Client: The target is protease synthase and sporulation negative regulatory protein PAI 1.

Target sequence: MSAPLSIGYDRHNRYRNFNRNRLPSLTRSWLQDQIMSFTIRPVNPEDCETILSLIRELAVYEKMLDEVVATPEMIRESLFGDRPDAECLLAEVDGDCVGFALYFFNYSTFLGRQGLYLEDLFVQPEFRKQGIGKALFKKVAEVAVERNCGRMEWSVLDWNEPSIEFYKSMGAEAMEEWTVYRLTGERLKSINKIDSV

Starting nanobody, numbered sequentially: QVQLVESGGGLVQAGGSLRLSCTASGYSFAFDAMAWYRQAPGKERELVAAITGSRLIDYADSVKGRFTISRDNTKNTVSLQMDSLKPEDTAVYYCNAEIFSIFTDDELSFWGQGTQVTVSS

Consultant: All structures and binding outcomes here are computational predictions, and none comes from an assay.

Client: What happens with the binder mutations Y27W and D32Y, both in CDR1?

Consultant: Predicted binding is sharply reduced. Y27 rests against target W159, while D32 lies on target P125 and forms a salt bridge with R128. Tyrosine cannot supply that charge, and tryptophan needs more room. Either could matter, but the candidate has no reliable pose to inspect. The starting design remains the reference.

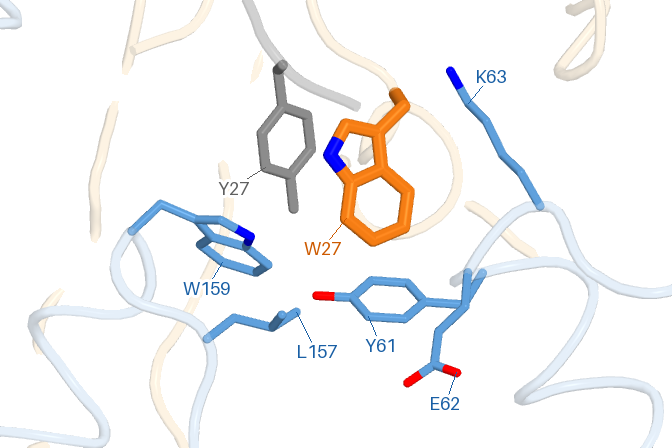
Y27W overlaid on the earlier pose near target Y61 and W159, with the old side chain gray, the new orange and target residues blue. The close-ups each come from a single predicted structure, whose polar contacts are dashed; a bond that most other predictions lack is treated as absent in the text.

Client: What about T52V in CDR2 with D105P in CDR3?

Consultant: Computed binding goes up greatly. Valine trades threonine's hydrogen bond to target E126 for nonpolar contact with P125 and E126. Proline gives up a hydrogen bond to target Q32, but its backbone bonds to K129. The binder shifts, and its S54 and R55 gain backbone hydrogen bonds to target E126. Better seating of both loops may explain the gain, and this candidate becomes the reference.

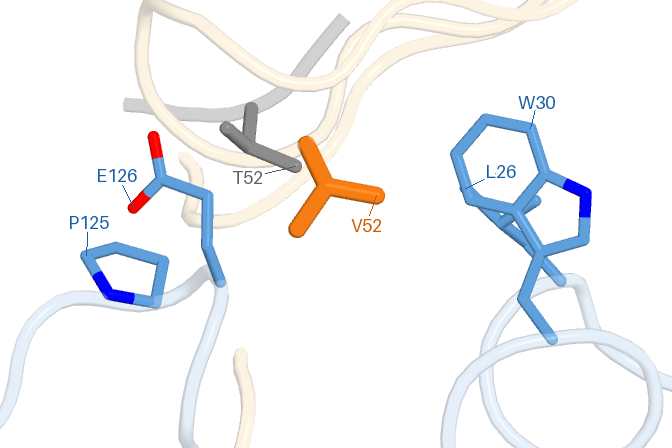
T52V beside target W30, P125 and E126.

Client: And S28N with F29R, in CDR1?

Consultant: Predicted binding is improved. Position 28 only grazes the target either way. R29 keeps phenylalanine's contacts with target E62, L157 and W159, loses Y61, and adds a salt bridge to E62. Arginine's long stem and charged tip plausibly suit this partly greasy, partly acidic patch, though its contribution isn't isolated. Both mutations join the reference.

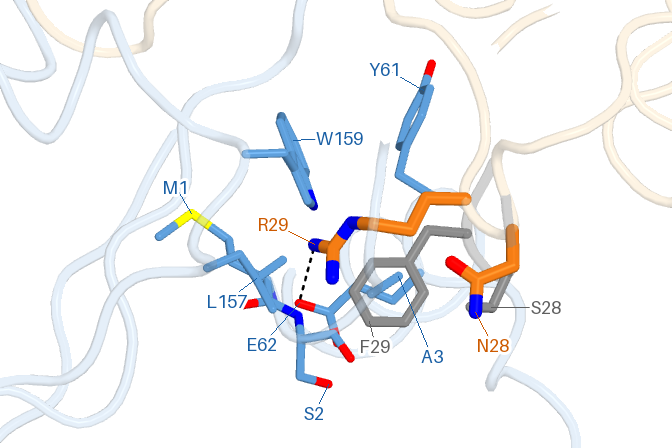
F29R and S28N near target Y61, E62, L157 and W159.

Client: How do R55K in CDR2 and I99V in CDR3 fare?

Consultant: Predicted binding is essentially unchanged, so the reference stands. Lysine keeps the backbone hydrogen bond to target E126 but loses arginine's salt bridges to E57 and E126. Valine drops a faint contact with target W159, and binder R29 loses its salt bridge. These charge pairs may contribute less than their appearance suggests.

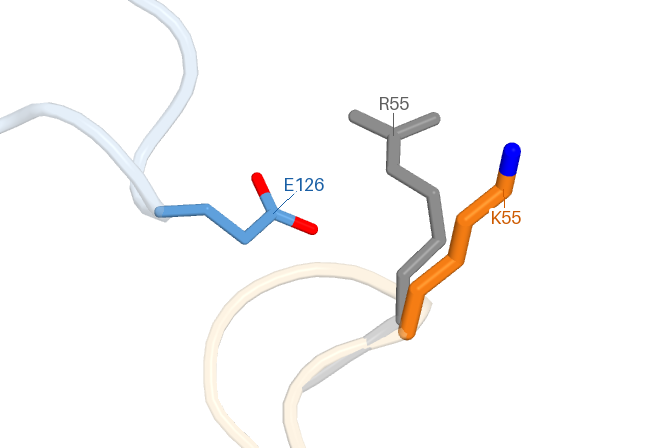
R55K by target E126, with the old binder overlaid on the new pose.

Client: What does N28F in CDR1 do alongside G53N in CDR2?

Consultant: Predicted binding is much weaker. F28 reaches target L157, and N53, where glycine hardly made contact, lies against target P125 and hydrogen-bonds to E126. However, binder S54 and R55 lose their backbone bonds to target E126, as does binder F100 to target R128. The new contacts seem to come at the expense of the loops' seating. Neither mutation is kept.

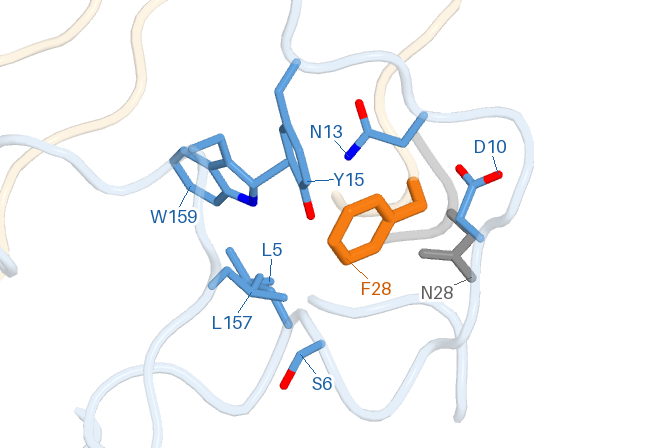
N28F near target L157 and W159.

Client: What about F100L and F110Y, both in CDR3?

Consultant: The pair is predicted to improve binding. Leucine exchanges phenylalanine's contacts with target L31 and K129 for T27, retaining the contact and backbone bond with R128. Position 110 goes from grazing the target to having no stable contact. Binder V52 and D58 now meet target W30, so the smaller leucine may let the binder settle better, although Y110 could also contribute. This is the new reference.

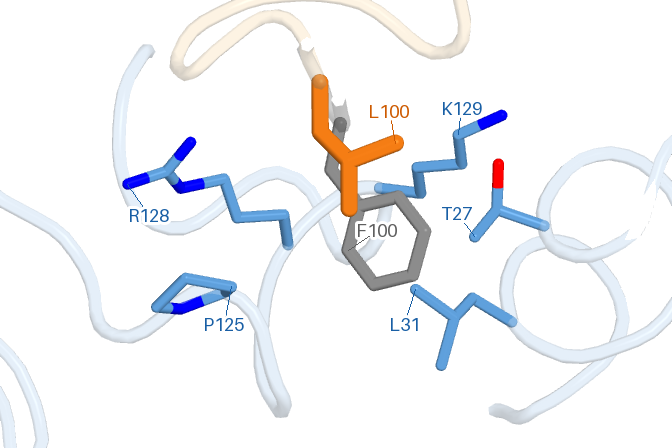
F100L among target T27, L31, R128 and K129.

Client: And S101P with F103L, in the same loop?

Consultant: Computed binding stays about level, and the reference holds. F103 occupies a largely hydrophobic pocket formed by target L121, G133, F137, S163, F166 and Y167. Leucine reaches all of these except S163, while P101 adds contact with target P162. An aromatic ring appears optional here, at least alongside that proline.

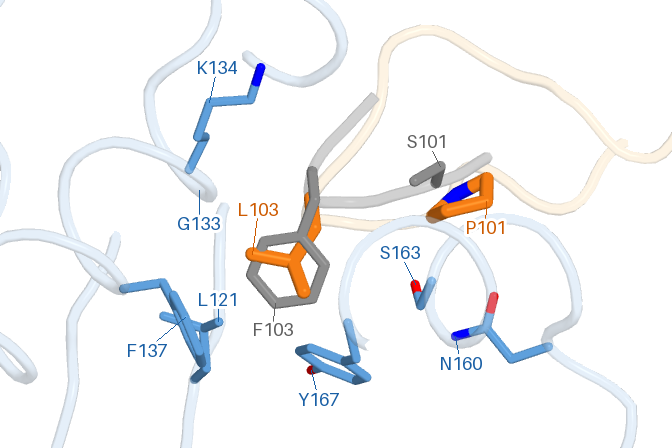
F103L and S101P near target L121, F137 and Y167.

Client: What comes of I57L in CDR2 and E107D in CDR3?

Consultant: Computed binding goes down. Binder E107 forms salt bridges with target R28 and K129, whereas the shorter aspartate reaches only K129. Leucine loses isoleucine's light touch on target W30, and binder V52 and D58 also leave W30. Reach may matter as well as charge at 107, though either mutation could be responsible. The reference stays.

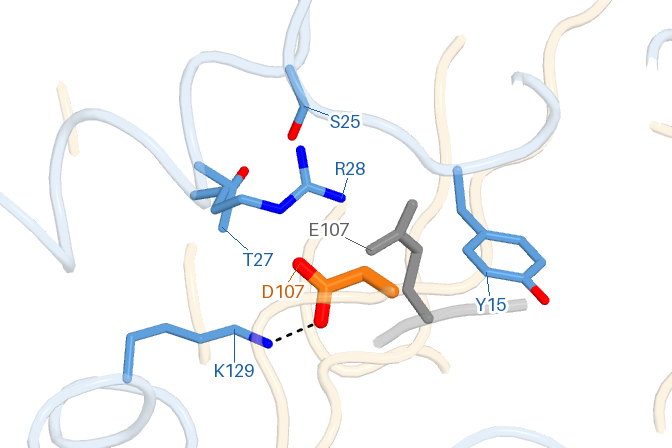
E107D near target R28 and K129.

Client: How about G53V in CDR2 with I102G in CDR3?

Consultant: They are predicted to impair binding severely and are dropped. No dependable pose emerges. Glycine removes the side chain that sits against target V123 and R128, and probably loosens the loop. Valine adds bulk where binder G53 skims target Y61, P125 and E126, which could cause crowding.

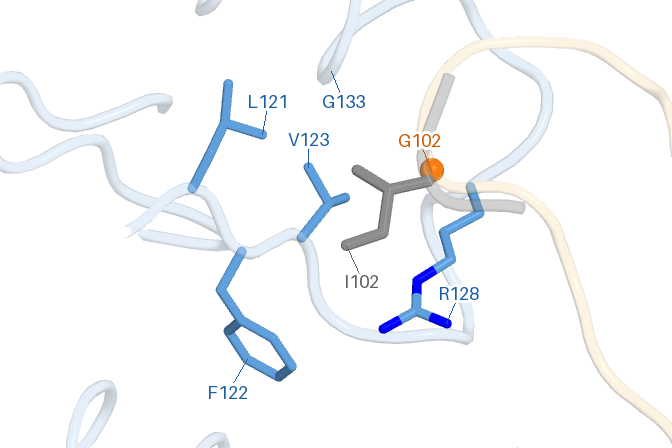
I102G beside target V123 and R128.

Client: What if N28K in CDR1 accompanies V52T in CDR2?

Consultant: Predicted binding is greatly reduced, so the reference stays. K28 only brushes target K63. Threonine keeps valine's contact with target W30 but loses P125, and the backbone bonds from binder S54 and R55 to target E126 disappear. This mirrors the T52V candidate and suggests that 52 should be nonpolar, though lysine near a target lysine may also hurt.

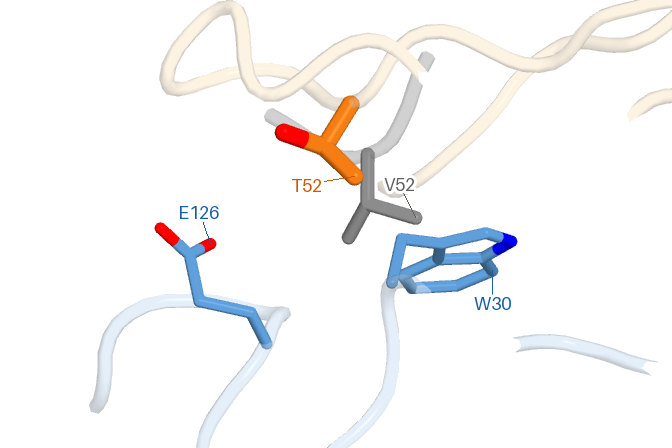
V52T by target W30 and E126, with the old binder overlaid on the new pose.

Client: And Y27F in CDR1 with the binder's Y59F in CDR2?

Consultant: Predicted binding is about the same. F27 lies against target W159 just as tyrosine does, and neither residue at 59 makes stable target contact. Both hydroxyl groups look dispensable, but the reference is retained.

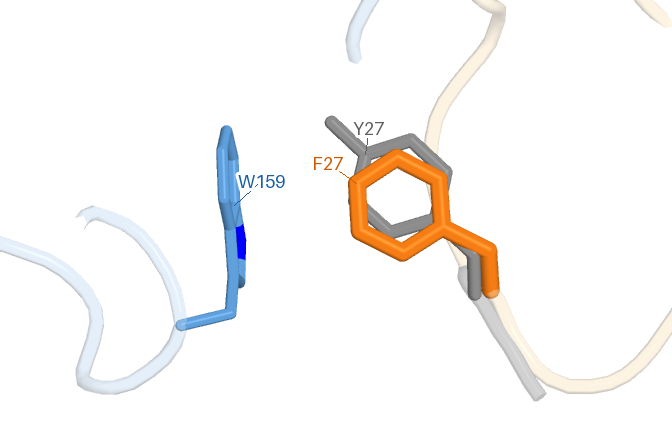
Y27F beside target W159.

Client: What does Y59I in CDR2 do with S101Y in CDR3?

Consultant: Predicted binding is weaker, and neither is adopted. Position 59 still has no stable contact, while Y101 leans on target P162, which serine only grazes. As the binder shifts, R55 loses its bonds to target E57 and E126, and V52 leaves target W30. P101 also reaches P162 without a predicted gain, so that contact may offer little.

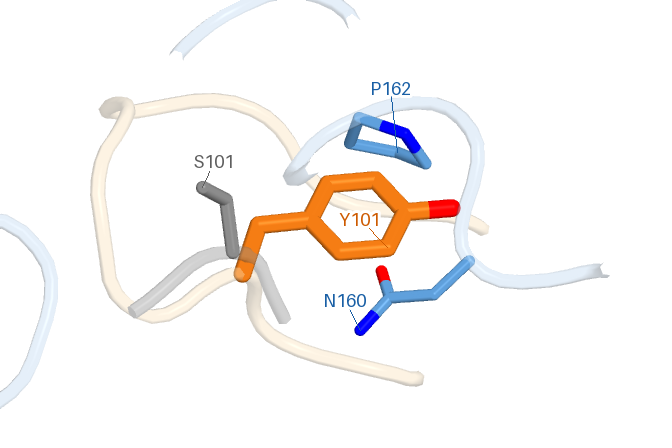
S101Y near target N160 and P162.

Client: What about L100D and I102G in CDR3?

Consultant: Computed binding drops steeply, with no credible pose, and the reference stands. L100 contacts target T27 and R128, and I102 contacts target V123 and R128. Aspartate might seem a partner for that arginine, but the pair strips hydrophobic surface from the loop. I102G appears in another strongly weakened candidate, so aspartate's own effect is uncertain.

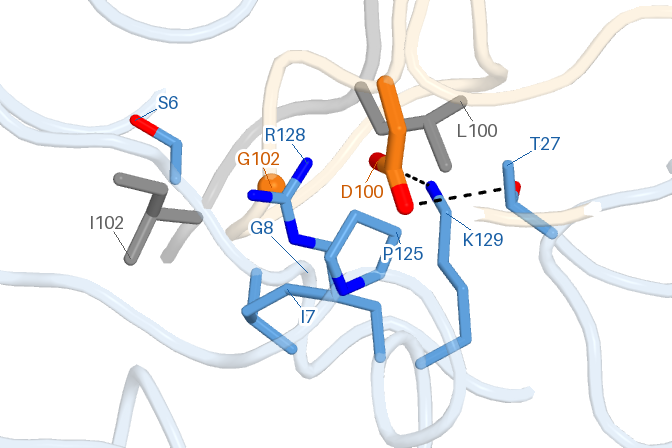
L100D and I102G near target T27, R128 and K129.

Client: How do G53Y and R55W, both in CDR2, turn out?

Consultant: Predicted binding is far weaker, so they are discarded. No pose can be trusted. Tryptophan cannot reproduce R55's salt bridge to target E57, and tyrosine puts a ring close to target P125 and E126. Every replacement of binder G53 accompanies a large predicted loss, suggesting a need for glycine's size or flexibility, though none is tested alone.

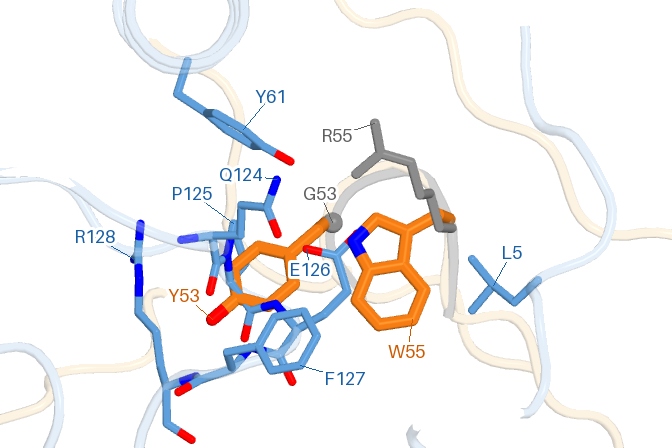
R55W and G53Y overlaid on the earlier pose near target Y61, P125 and E126.

Client: And V52I with S54Y, also in CDR2?

Consultant: Computed binding holds roughly steady. Isoleucine keeps target W30 and P125 and extends to L26, T27 and L31. Tyrosine adds target V60 and Y61 while preserving the backbone bond to E126, though binder N73 loses target V60. There seems to be room for both, but the extra contact brings no clear benefit, and the reference stays.

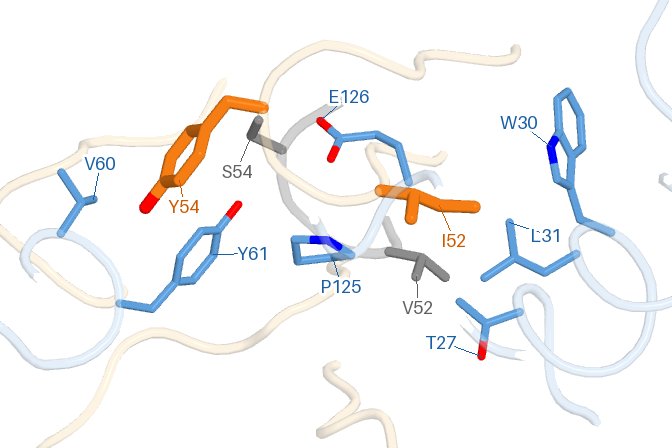
V52I and S54Y among target W30, V60, Y61 and P125.

Client: What happens with A35I in CDR1 and E107M in CDR3?

Consultant: Predicted binding is reduced. Uncharged methionine loses the salt bridges to target R28 and K129, merely brushing the latter. Isoleucine loses alanine's faint contact with target L26, and binder E98 no longer hydrogen-bonds to target T27. Together with E107D, this hints that 107 needs both length and negative charge. Neither mutation is kept.

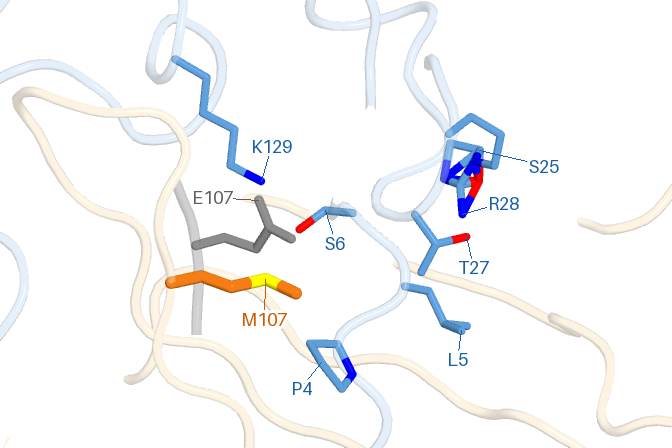
E107M near target R28 and K129.

Client: What about D32I in CDR1 with P105W in CDR3?

Consultant: Computed binding goes down sharply, leaving the reference in place and no reliable pose. Isoleucine, like tyrosine earlier, cannot make D32's salt bridge to target R128. Tryptophan replaces a compact proline that touches target Q32 and bonds through its backbone to K129. Lost charge, added bulk or both could be responsible.

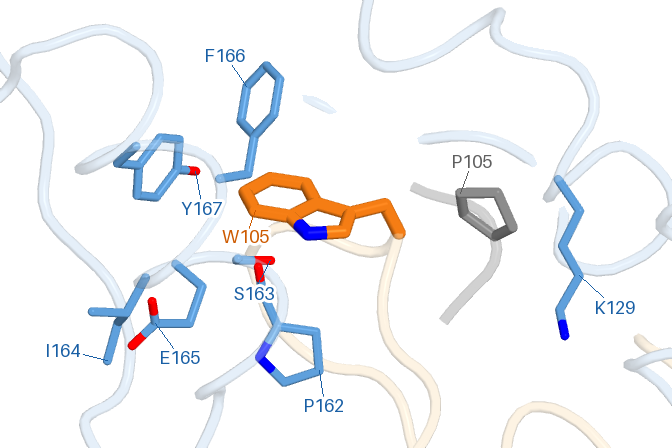
P105W overlaid on the earlier pose near target K129 and F166.

Client: And I51P in CDR2 with F103D in CDR3?

Consultant: They are predicted to impair binding heavily, and no convincing pose forms. Aspartate would bury a charge in the pocket lined by target L121, F137 and F166, which accepts phenylalanine or leucine. Binder I51 has no stable target contact, but proline could distort its strand, so the cause is not isolated. Both are dropped.

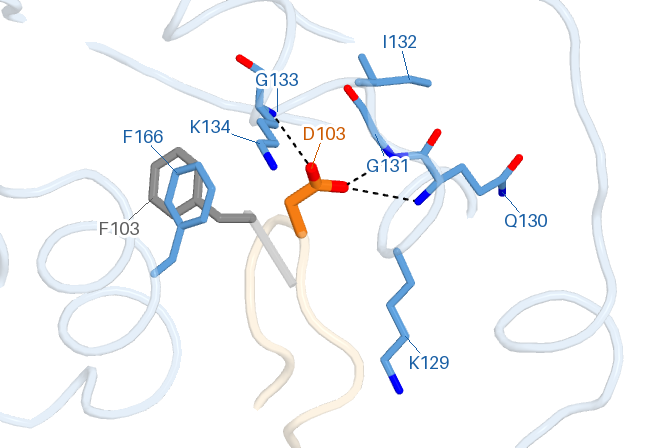
F103D near target G133, K134 and F166.

Client: Which design comes out best overall?

Consultant: The reference carrying S28N, F29R, T52V, F100L, D105P and F110Y. Its predicted binding is much stronger than the starting design's, and its interface is modelled with confidence.

Final sequence: QVQLVESGGGLVQAGGSLRLSCTASGYNRAFDAMAWYRQAPGKERELVAAIVGSRLIDYADSVKGRFTISRDNTKNTVSLQMDSLKPEDTAVYYCNAEILSIFTPDELSYWGQGTQVTVSS

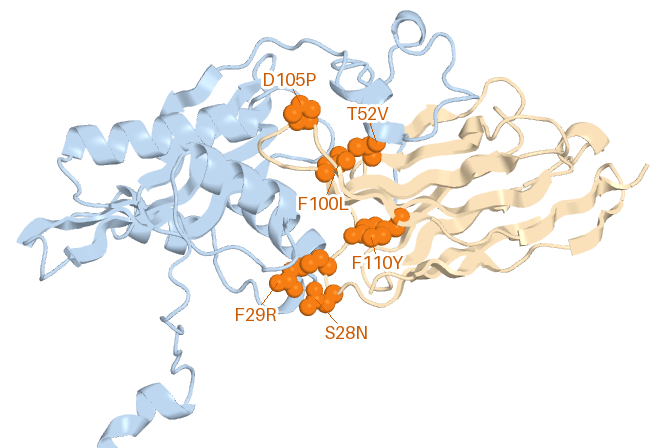
The final complex, with the target pale blue, the binder pale orange and side chains that differ from the start as orange spheres.

Client: What does this target want from a binder?

Consultant: With the caution that mutations come in pairs, the predictions favor a hydrophobic CDR3: phenylalanine or leucine at 103 in the pocket around target F137 and F166, isoleucine at 102 against target V123, and leucine at 100 by target R128, with a compact proline at 105. They favor binder D32 facing target R128, and binder E107 spanning target R28 and K129.

In CDR2, they favor valine or isoleucine at 52 against target W30 and P125, glycine at 53, and backbone bonds from 54 and 55 to target E126. In CDR1, tyrosine or phenylalanine at 27 suits target W159, and arginine at 29 sits well by target E62.

They argue against stripping hydrophobic side chains from CDR3, removing the acids at 32 and 107, enlarging 53, or adding contacts that unseat the backbone bonds to target E126 and R128.